Interviewer: The target is the bacterial exodeoxyribonuclease 7 small subunit: MTKKKQVSSFEQNLKRLEEISEKLESEEIGLDDAIELFEKGVKLSKSCLATLKNAELKITELKKDLSDFSDDEDDELDE

The starting antibody Fv, numbered sequentially along each chain, is: VH: EVQLVESGGGLVQPGGSLRLSCAASGFTIKLYDMHWVRQAPGKGLEWVAATDALLSYETYADSVKGRFTISADTSKNTAYLQMNSLRAEDTAVYYCAREEKVAPDAFEYWGQGTLVTVSS VL: DIQMTQSPSSLSASVGDRVTITCRASQSIVDELAWYQQKPGKAPKLLIYSASSLQSGVPSRFSGSRSGTDFTLTISSLQPEDFATYYCQQNFNYPTFGQGTKVEIK

A model of the two together, with the target as the first chain:
Amino acid sequence: MTKKKQVSSFEQNLKRLEEISEKLESEEIGLDDAIELFEKGVKLSKSCLATLKNAELKITELKKDLSDFSDDEDDELDE
Amino acid sequence: EVQLVESGGGLVQPGGSLRLSCAASGFTIKLYDMHWVRQAPGKGLEWVAATDALLSYETYADSVKGRFTISADTSKNTAYLQMNSLRAEDTAVYYCAREEKVAPDAFEYWGQGTLVTVSS
Amino acid sequence: DIQMTQSPSSLSASVGDRVTITCRASQSIVDELAWYQQKPGKAPKLLIYSASSLQSGVPSRFSGSRSGTDFTLTISSLQPEDFATYYCQQNFNYPTFGQGTKVEIK
Repeated sequence: MTKKKQVSSFEQNLKRLEEISEKLESEEIGLDDAIELFEKGVKLSKSCLATLKNAELKITELKKDLSDFSDDEDDELDE
Repeated sequence: EVQLVESGGGLVQPGGSLRLSCAASGFTIKLYDMHWVRQAPGKGLEWVAATDALLSYETYADSVKGRFTISADTSKNTAYLQMNSLRAEDTAVYYCAREEKVAPDAFEYWGQGTLVTVSS
Repeated sequence: DIQMTQSPSSLSASVGDRVTITCRASQSIVDELAWYQQKPGKAPKLLIYSASSLQSGVPSRFSGSRSGTDFTLTISSLQPEDFATYYCQQNFNYPTFGQGTKVEIK
């Protein structure tokens, strides 16, 4: 093993979004705090979407590789 | 007018400790992830750490993990970098930086930097 | 870690020249790349974010582009004030920087 495991910013950002959601659902939250949390949530969501776009591209490449390697064995492979 | 002002750099022996401060004005650090980026003399830029003061999340480069602690005091609008167990390779100018409003982890604003020298 | 390999390490050019600096990511980072300019004794200045978006206040002679994992910073007509070192930085995961490119004016 030659590769350090890297902490995923996607997983961290999902946890941050969950915490934002919980805080926004609090009955004690004021308007200014809610605006701040929402703004941060939008930014984190953009980061997560970039990661999902990259994963989608990678899945498309893997489907192509599987098709090139095997004639019909992976026809049921879902996207 | 956004400003970041670092302070606390200096000369320290290996194994020593130092605390850097980044005083922010023109924005509330609670809204933005704050970062430390360093540059060894004559070398390139290296990201060190980030803090989300609103949600209390901190991340570190592997090179400093376990030795450095990033924090923020939102009441003083100031971020900090506590550096322990310092090594010669930690010698650098340390910048604090604020992320770009639209693009996370792109650094729109930088301080002037503070020099940390770790030498016997 | 995502490695950013920047080239060339240095170049010399005349005022008015078109200058191109490249940066290659060790994996896909989509468009999550920024370019910085740094002059001696100064902090870096953000030029380009999201691979091709020009930061406010940056002259239009600067542009960025992407082809797969290869990213390019172009200065269409080099000016004397463009003498500096340039860095790319990925922001897809925890940030990493290229090694830098020093641009010298003849």

Designer: All structures and binding effects here are computed, and only experiments could confirm them.

Interviewer: Take H:D33N+H:P104R, where H: and L: mark the binder's heavy and light chains and unprefixed residues are the target's. H:D33 forms salt bridges with R16 and K40, and H:P104 rests against K43. Would this tighten or loosen the grip?

Designer: Loosen it greatly, by prediction, with no reliable pose left. Removing an acid and adding arginine probably both clash with this positively charged surface.

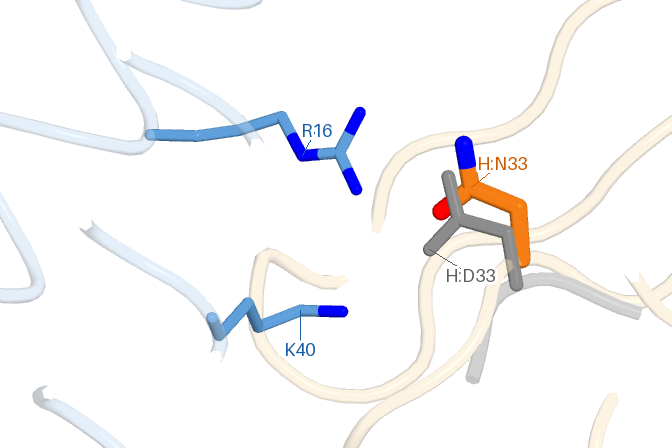
H:D33N overlaid on the earlier pose near R16 and K40, with the old side chain gray, the new one orange and target residues blue. In every panel, a dashed line is a polar contact in that particular model; a bond that most other predictions lack is treated as absent in the text.

Interviewer: In H:Y57D+L:F92N, the tyrosine lies against Q12, K15, R16 and E19, hydrogen-bonding to E19. The phenylalanine contacts T51 and N54, and its backbone bonds to S9. Keep or drop?

Designer: Drop it; predicted binding suffers badly, and the placement is uncertain. Small polar groups probably cannot cover the surface those rings do.

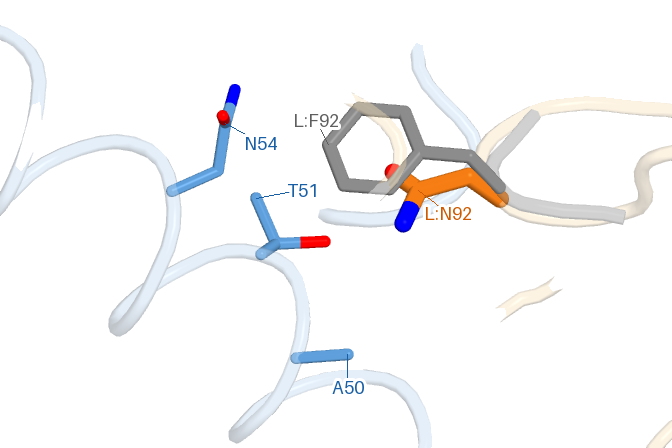
L:F92N overlaid on the earlier pose near A50, T51 and N54.

Interviewer: H:D33R+H:P104I revisits the acid between R16 and K40 and the proline on K43. How does it compare with the current lead?

Designer: It probably underperforms by far, and has no convincing pose. Arginine would face two like charges, though the isoleucine may contribute too.

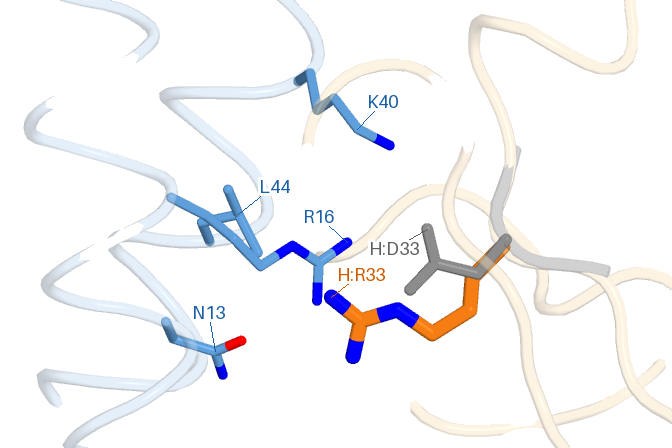
H:D33R overlaid on the earlier pose near N13, R16, K40 and L44.

Interviewer: Consider H:K30W+H:D33L+H:T59G+L:E32K. H:K30 has no stable contact, H:D33 holds its salt bridges, H:T59 grazes Q12 and L:E32 sits against A50. Is this a weaker binder?

Designer: Yes, predicted to be much weaker, without a dependable pose. Leucine cannot pair with R16 and K40, but any of these mutations could share the blame.

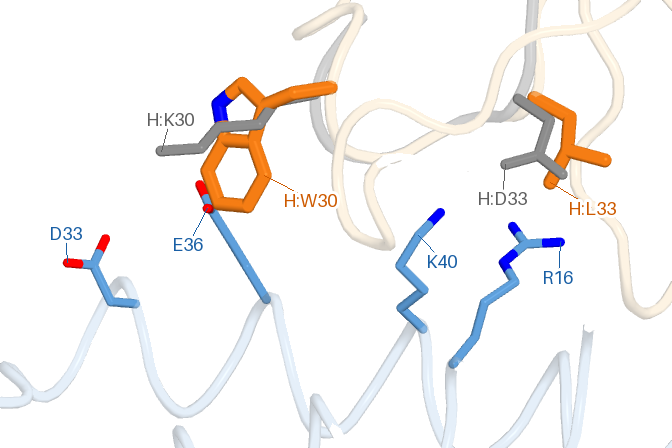
H:D33L and H:K30W overlaid on the earlier pose near the target's R16, D33, E36 and K40.

Interviewer: What does H:L55I+H:E99V+H:V102T+L:F92I do to affinity? H:L55 contacts R16, I20 and K23, H:E99 pairs with K43, H:V102 brushes K43 and K46, and L:F92 meets S9, T51 and N54.

Designer: It sharply reduces predicted affinity, and the pose becomes unreliable. Losing the acid opposite K43 is one plausible cause.

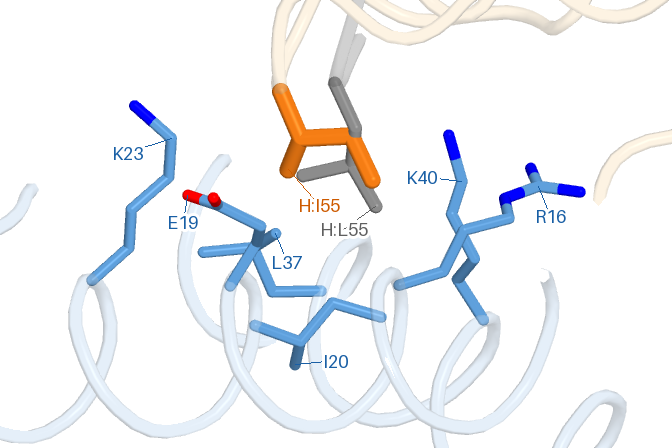
H:L55I with R16, E19, I20, K23, L37 and K40.

Interviewer: H:L55I+H:P104F+L:N93S+L:Y94I changes that same leucine and the proline on K43. L:N93 hydrogen-bonds to S9, and L:Y94 covers V7, S8 and S9. Tighter or looser?

Designer: Far looser in the model, with no trustworthy placement. Isoleucine branches nearer the backbone than leucine and may fit poorly at H:55, but losing the ring at L:94 could matter as much.

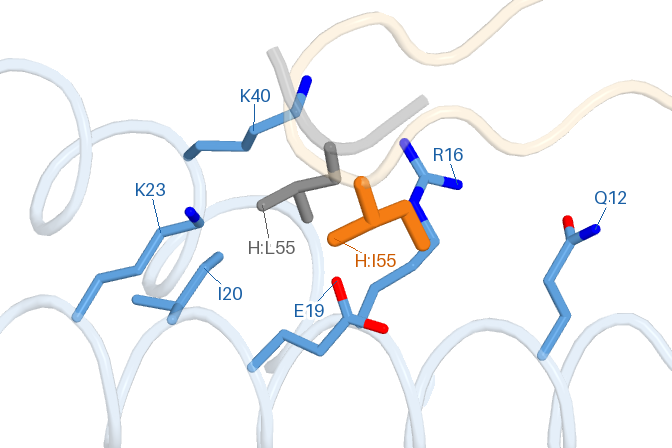
H:L55I overlaid on the earlier pose near Q12, R16, E19, I20, K23 and K40.

Interviewer: H:L54E+H:P104E replaces the leucine touching L37 and the proline touching K43. Would you keep it?

Designer: Drop it; computed binding falls steeply and no pose is credible. Even near lysines, these positions seem to need nonpolar contact, and burying a charge is costly.

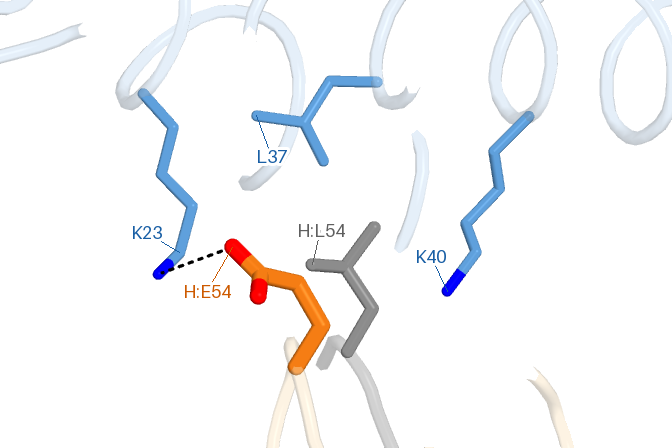
H:L54E with K23, L37 and K40.

Interviewer: Evaluate H:L54N+H:E58M against the current lead. H:L54 leans on L37, while H:E58 only skims Q12.

Designer: It probably falls far short, again without a settled pose. H:E58 contributes little contact, so I suspect the polar replacement beside L37.

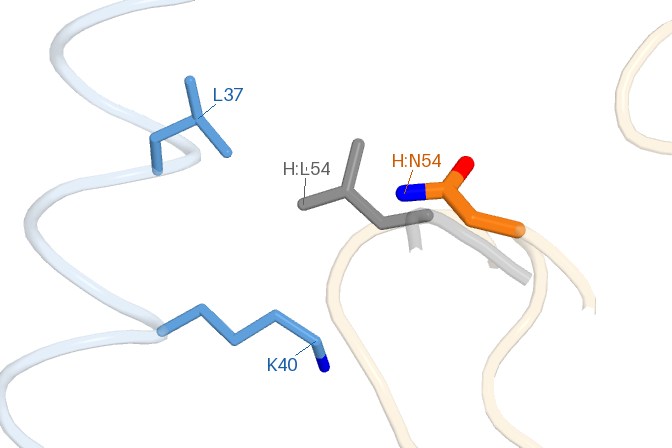
H:L54N overlaid on the earlier pose near L37 and K40.

Interviewer: H:E100 bonds to K43 through its backbone, and L:N93 bonds to the side chain and backbone of S9. Does H:E100M+L:N93D weaken binding?

Designer: No, it is predicted to strengthen it, and this becomes the current lead. Both positions keep their hydrogen bonds: a backbone bond needs no particular side chain, and aspartate resembles asparagine in shape. Backbone bonds from H:K101 to K43 and L:F92 to S9 disappear, so the contacts don't explain the gain.

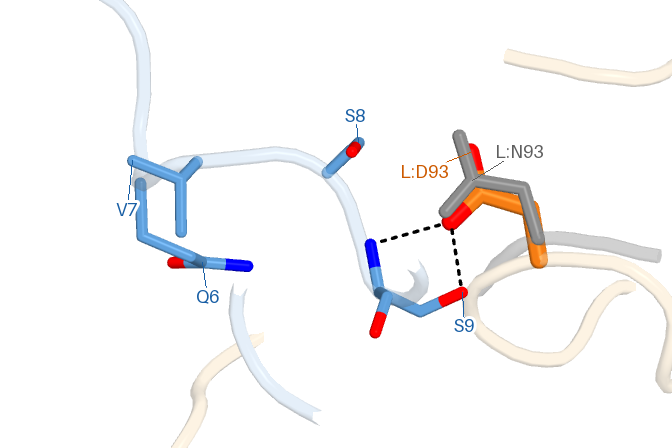
L:N93D with Q6, V7, S8 and S9.

Interviewer: On that background, what does H:D52E+L:E32W do to affinity? H:D52 presses against R16 and forms salt bridges with it and K40. L:E32 now just grazes A50.

Designer: It cuts predicted affinity heavily, leaving the pose in doubt. Glutamate keeps the charge but may be too long, or the tryptophan may be too bulky.

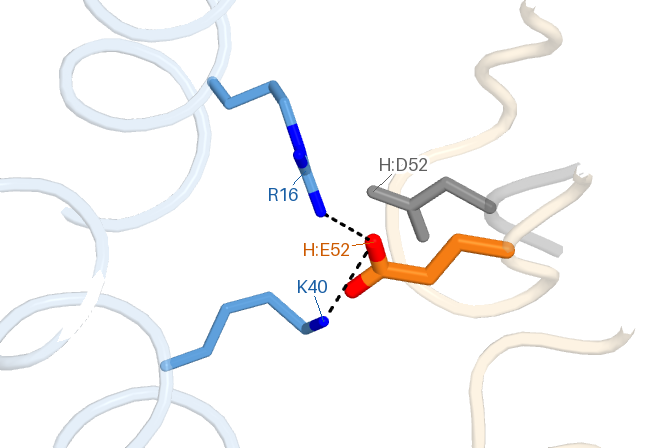
H:D52E with R16 and K40.

Interviewer: H:L31 rests on E36, and H:A103 hardly reaches K43. Would H:L31Y+H:A103V tighten or loosen the grip?

Designer: Tighten it, according to the prediction, so both mutations join the current lead. H:Y31 lies against the target's D33 and E36 and hydrogen-bonds to that D33, although H:Y57 loses contact with K15. The valine still only brushes K43, making the tyrosine the likelier contributor.

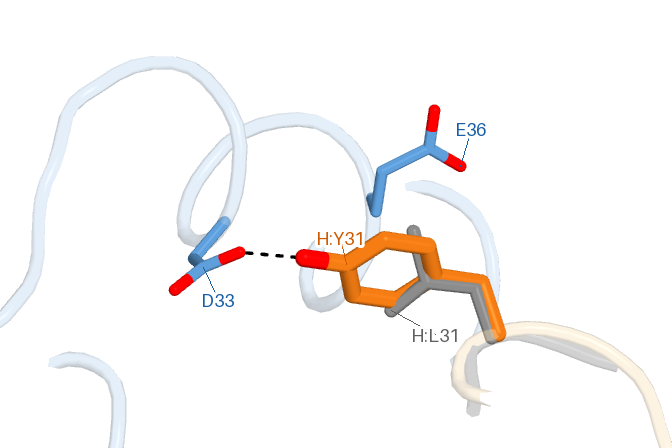
H:L31Y with the target's D33 and E36.

Interviewer: H:Y31I+H:E58D replaces that tyrosine on the target's D33 and E36, plus a glutamate skimming Q6 and Q12. Keep or drop?

Designer: Drop it; modelled binding suffers. H:I31 keeps E36 and makes a backbone bond to K40, but loses the target's D33, while H:D58 has no lasting contact. H:Y57 regains K15 and L:F92 picks up A50, apparently too little to replace the tyrosine's reach and hydroxyl.

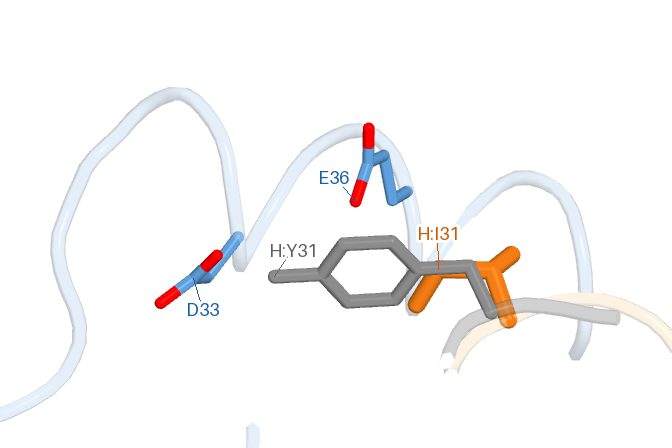
H:Y31I with the target's D33 and E36.

Interviewer: How does H:V102F+L:S28Q+L:F92R+L:Y94L compare with the current lead? H:V102 grazes K43, L:S28 bonds to N54, and L:F92 contacts T51 and N54. L:Y94 covers Q6, S8 and S9 and bonds to the V7 backbone.

Designer: It probably underperforms by a wide margin. H:F102 reaches E39, L:R92 bonds to T51 and L:D93 gains a bond to S9. But L:Q28, L:V30 and L:R92 all lose their hold on N54, L:L94 scarcely touches S9, and H:Y60 loses a backbone bond to Q6. The light chain seems to loosen at both ends of its footprint.

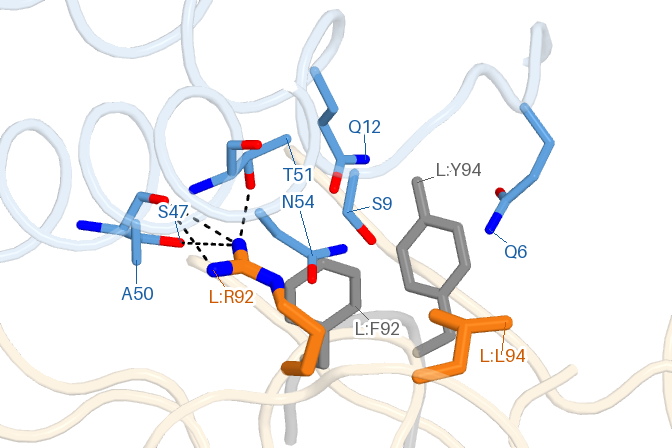
L:F92R and L:Y94L with Q6, S9, Q12, S47, A50, T51 and N54.

Interviewer: Does H:Y31F+H:D33E+H:Y57N+H:V103W make a weaker binder? H:Y31 holds the target's D33 and E36, H:D33 bridges R16 and K40, H:Y57 spans Q12, R16 and E19, and H:V103 brushes K43.

Designer: Yes, far weaker by prediction, with no reliable pose. It removes a hydroxyl, lengthens a paired acid, loses a ring and adds bulk, and I can't separate those effects.

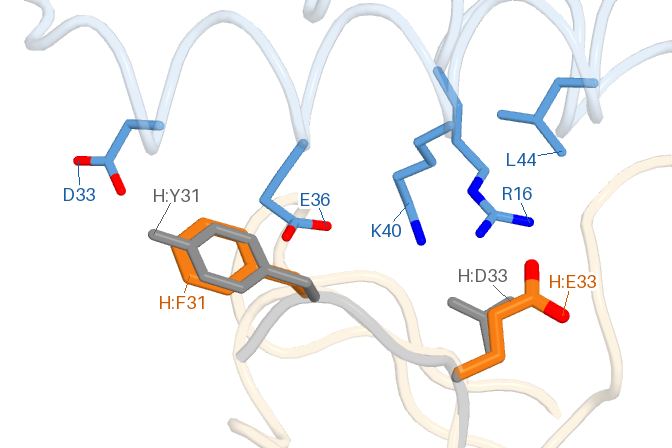
H:Y31F and H:D33E overlaid on the earlier pose near the target's R16, D33, E36, K40 and L44.

Interviewer: What does H:Y57F+H:P104V+L:F92L+L:Y94F do to affinity? The tyrosines bond to E19 and the V7 backbone respectively, besides packing nearby. H:P104 contacts K43 and S47, and L:F92 contacts T51 and N54.

Designer: It raises predicted affinity, giving a new current lead. Both hydrogen bonds go, but H:F57 covers Q12, K15, R16 and E19, and L:F94 stays on S8 and S9. H:V104 adds L44, L:L92 adds A50, and H:D52, H:L54 and H:L55 close against K40. Broader packing probably outweighs the lost bonds, though no single mutation can be credited.

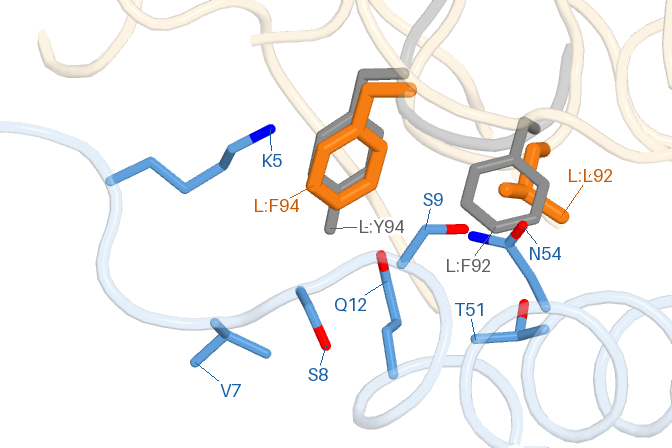
L:Y94F and L:F92L with K5, V7, S8, S9, Q12, T51 and N54.

Interviewer: H:F57G+L:F94L replaces the ring spanning Q12, K15, R16 and E19, and the one on S8 and S9. Tighter or looser?

Designer: Looser, the model suggests. H:G57 only grazes Q12, and L:L94 barely reaches Q6 and S9. H:Y31 gains L37 and L:D93 shifts its bonding from the backbone of S9 to its side chain, but H:D52 loses packing on K40 and L:L92 on T51. The rings themselves appear to matter more than their former hydroxyls.

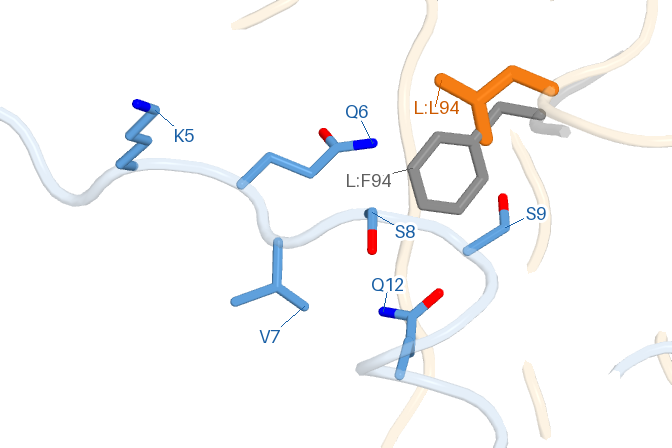
L:F94L with K5, Q6, V7, S8, S9 and Q12.

Interviewer: Which candidate is best overall?

Designer: The one carrying H:L31Y+H:Y57F+H:E100M+H:A103V+H:P104V+L:F92L+L:N93D+L:Y94F. It is predicted to bind far better than the start, with a confidently modelled interface: VH: EVQLVESGGGLVQPGGSLRLSCAASGFTIKYYDMHWVRQAPGKGLEWVAATDALLSFETYADSVKGRFTISADTSKNTAYLQMNSLRAEDTAVYYCAREMKVVVDAFEYWGQGTLVTVSS VL: DIQMTQSPSSLSASVGDRVTITCRASQSIVDELAWYQQKPGKAPKLLIYSASSLQSGVPSRFSGSRSGTDFTLTISSLQPEDFATYYCQQNLDFPTFGQGTKVEIK

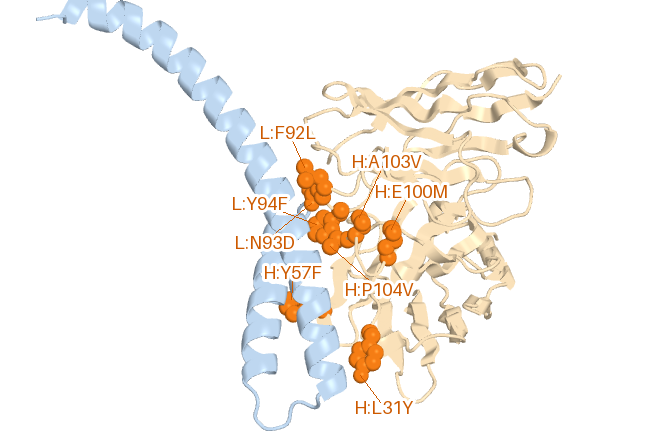
The whole final complex, with the target pale blue, the binder pale orange and side chains that differ from the start as orange spheres.

Interviewer: What does this target want from a binder?

Designer: The predictions favor aspartates at H:33 and H:52 facing R16 and K40, and glutamate at H:99 facing K43. Around those charges they favor nonpolar packing: leucines at H:54 and H:55 against L37 and I20, valine at H:104 against K43, L44 and S47, and leucine at L:92 against A50, T51 and N54. Aromatic rings suit H:57, over Q12, K15, R16 and E19, and L:94, over S8 and S9. Tyrosine at H:31 reaches the target's D33, while small polar side chains at L:28 and L:93 bond to N54 and S9.

They argue against neutralizing, reversing or lengthening the paired aspartates, putting polar groups at H:54 or charges at H:104, and removing the rings. Nonpolar character alone may not suffice, since candidates with isoleucine at H:55, H:104 or L:92 all fare poorly. Every candidate combines mutations, so each preference remains an inference.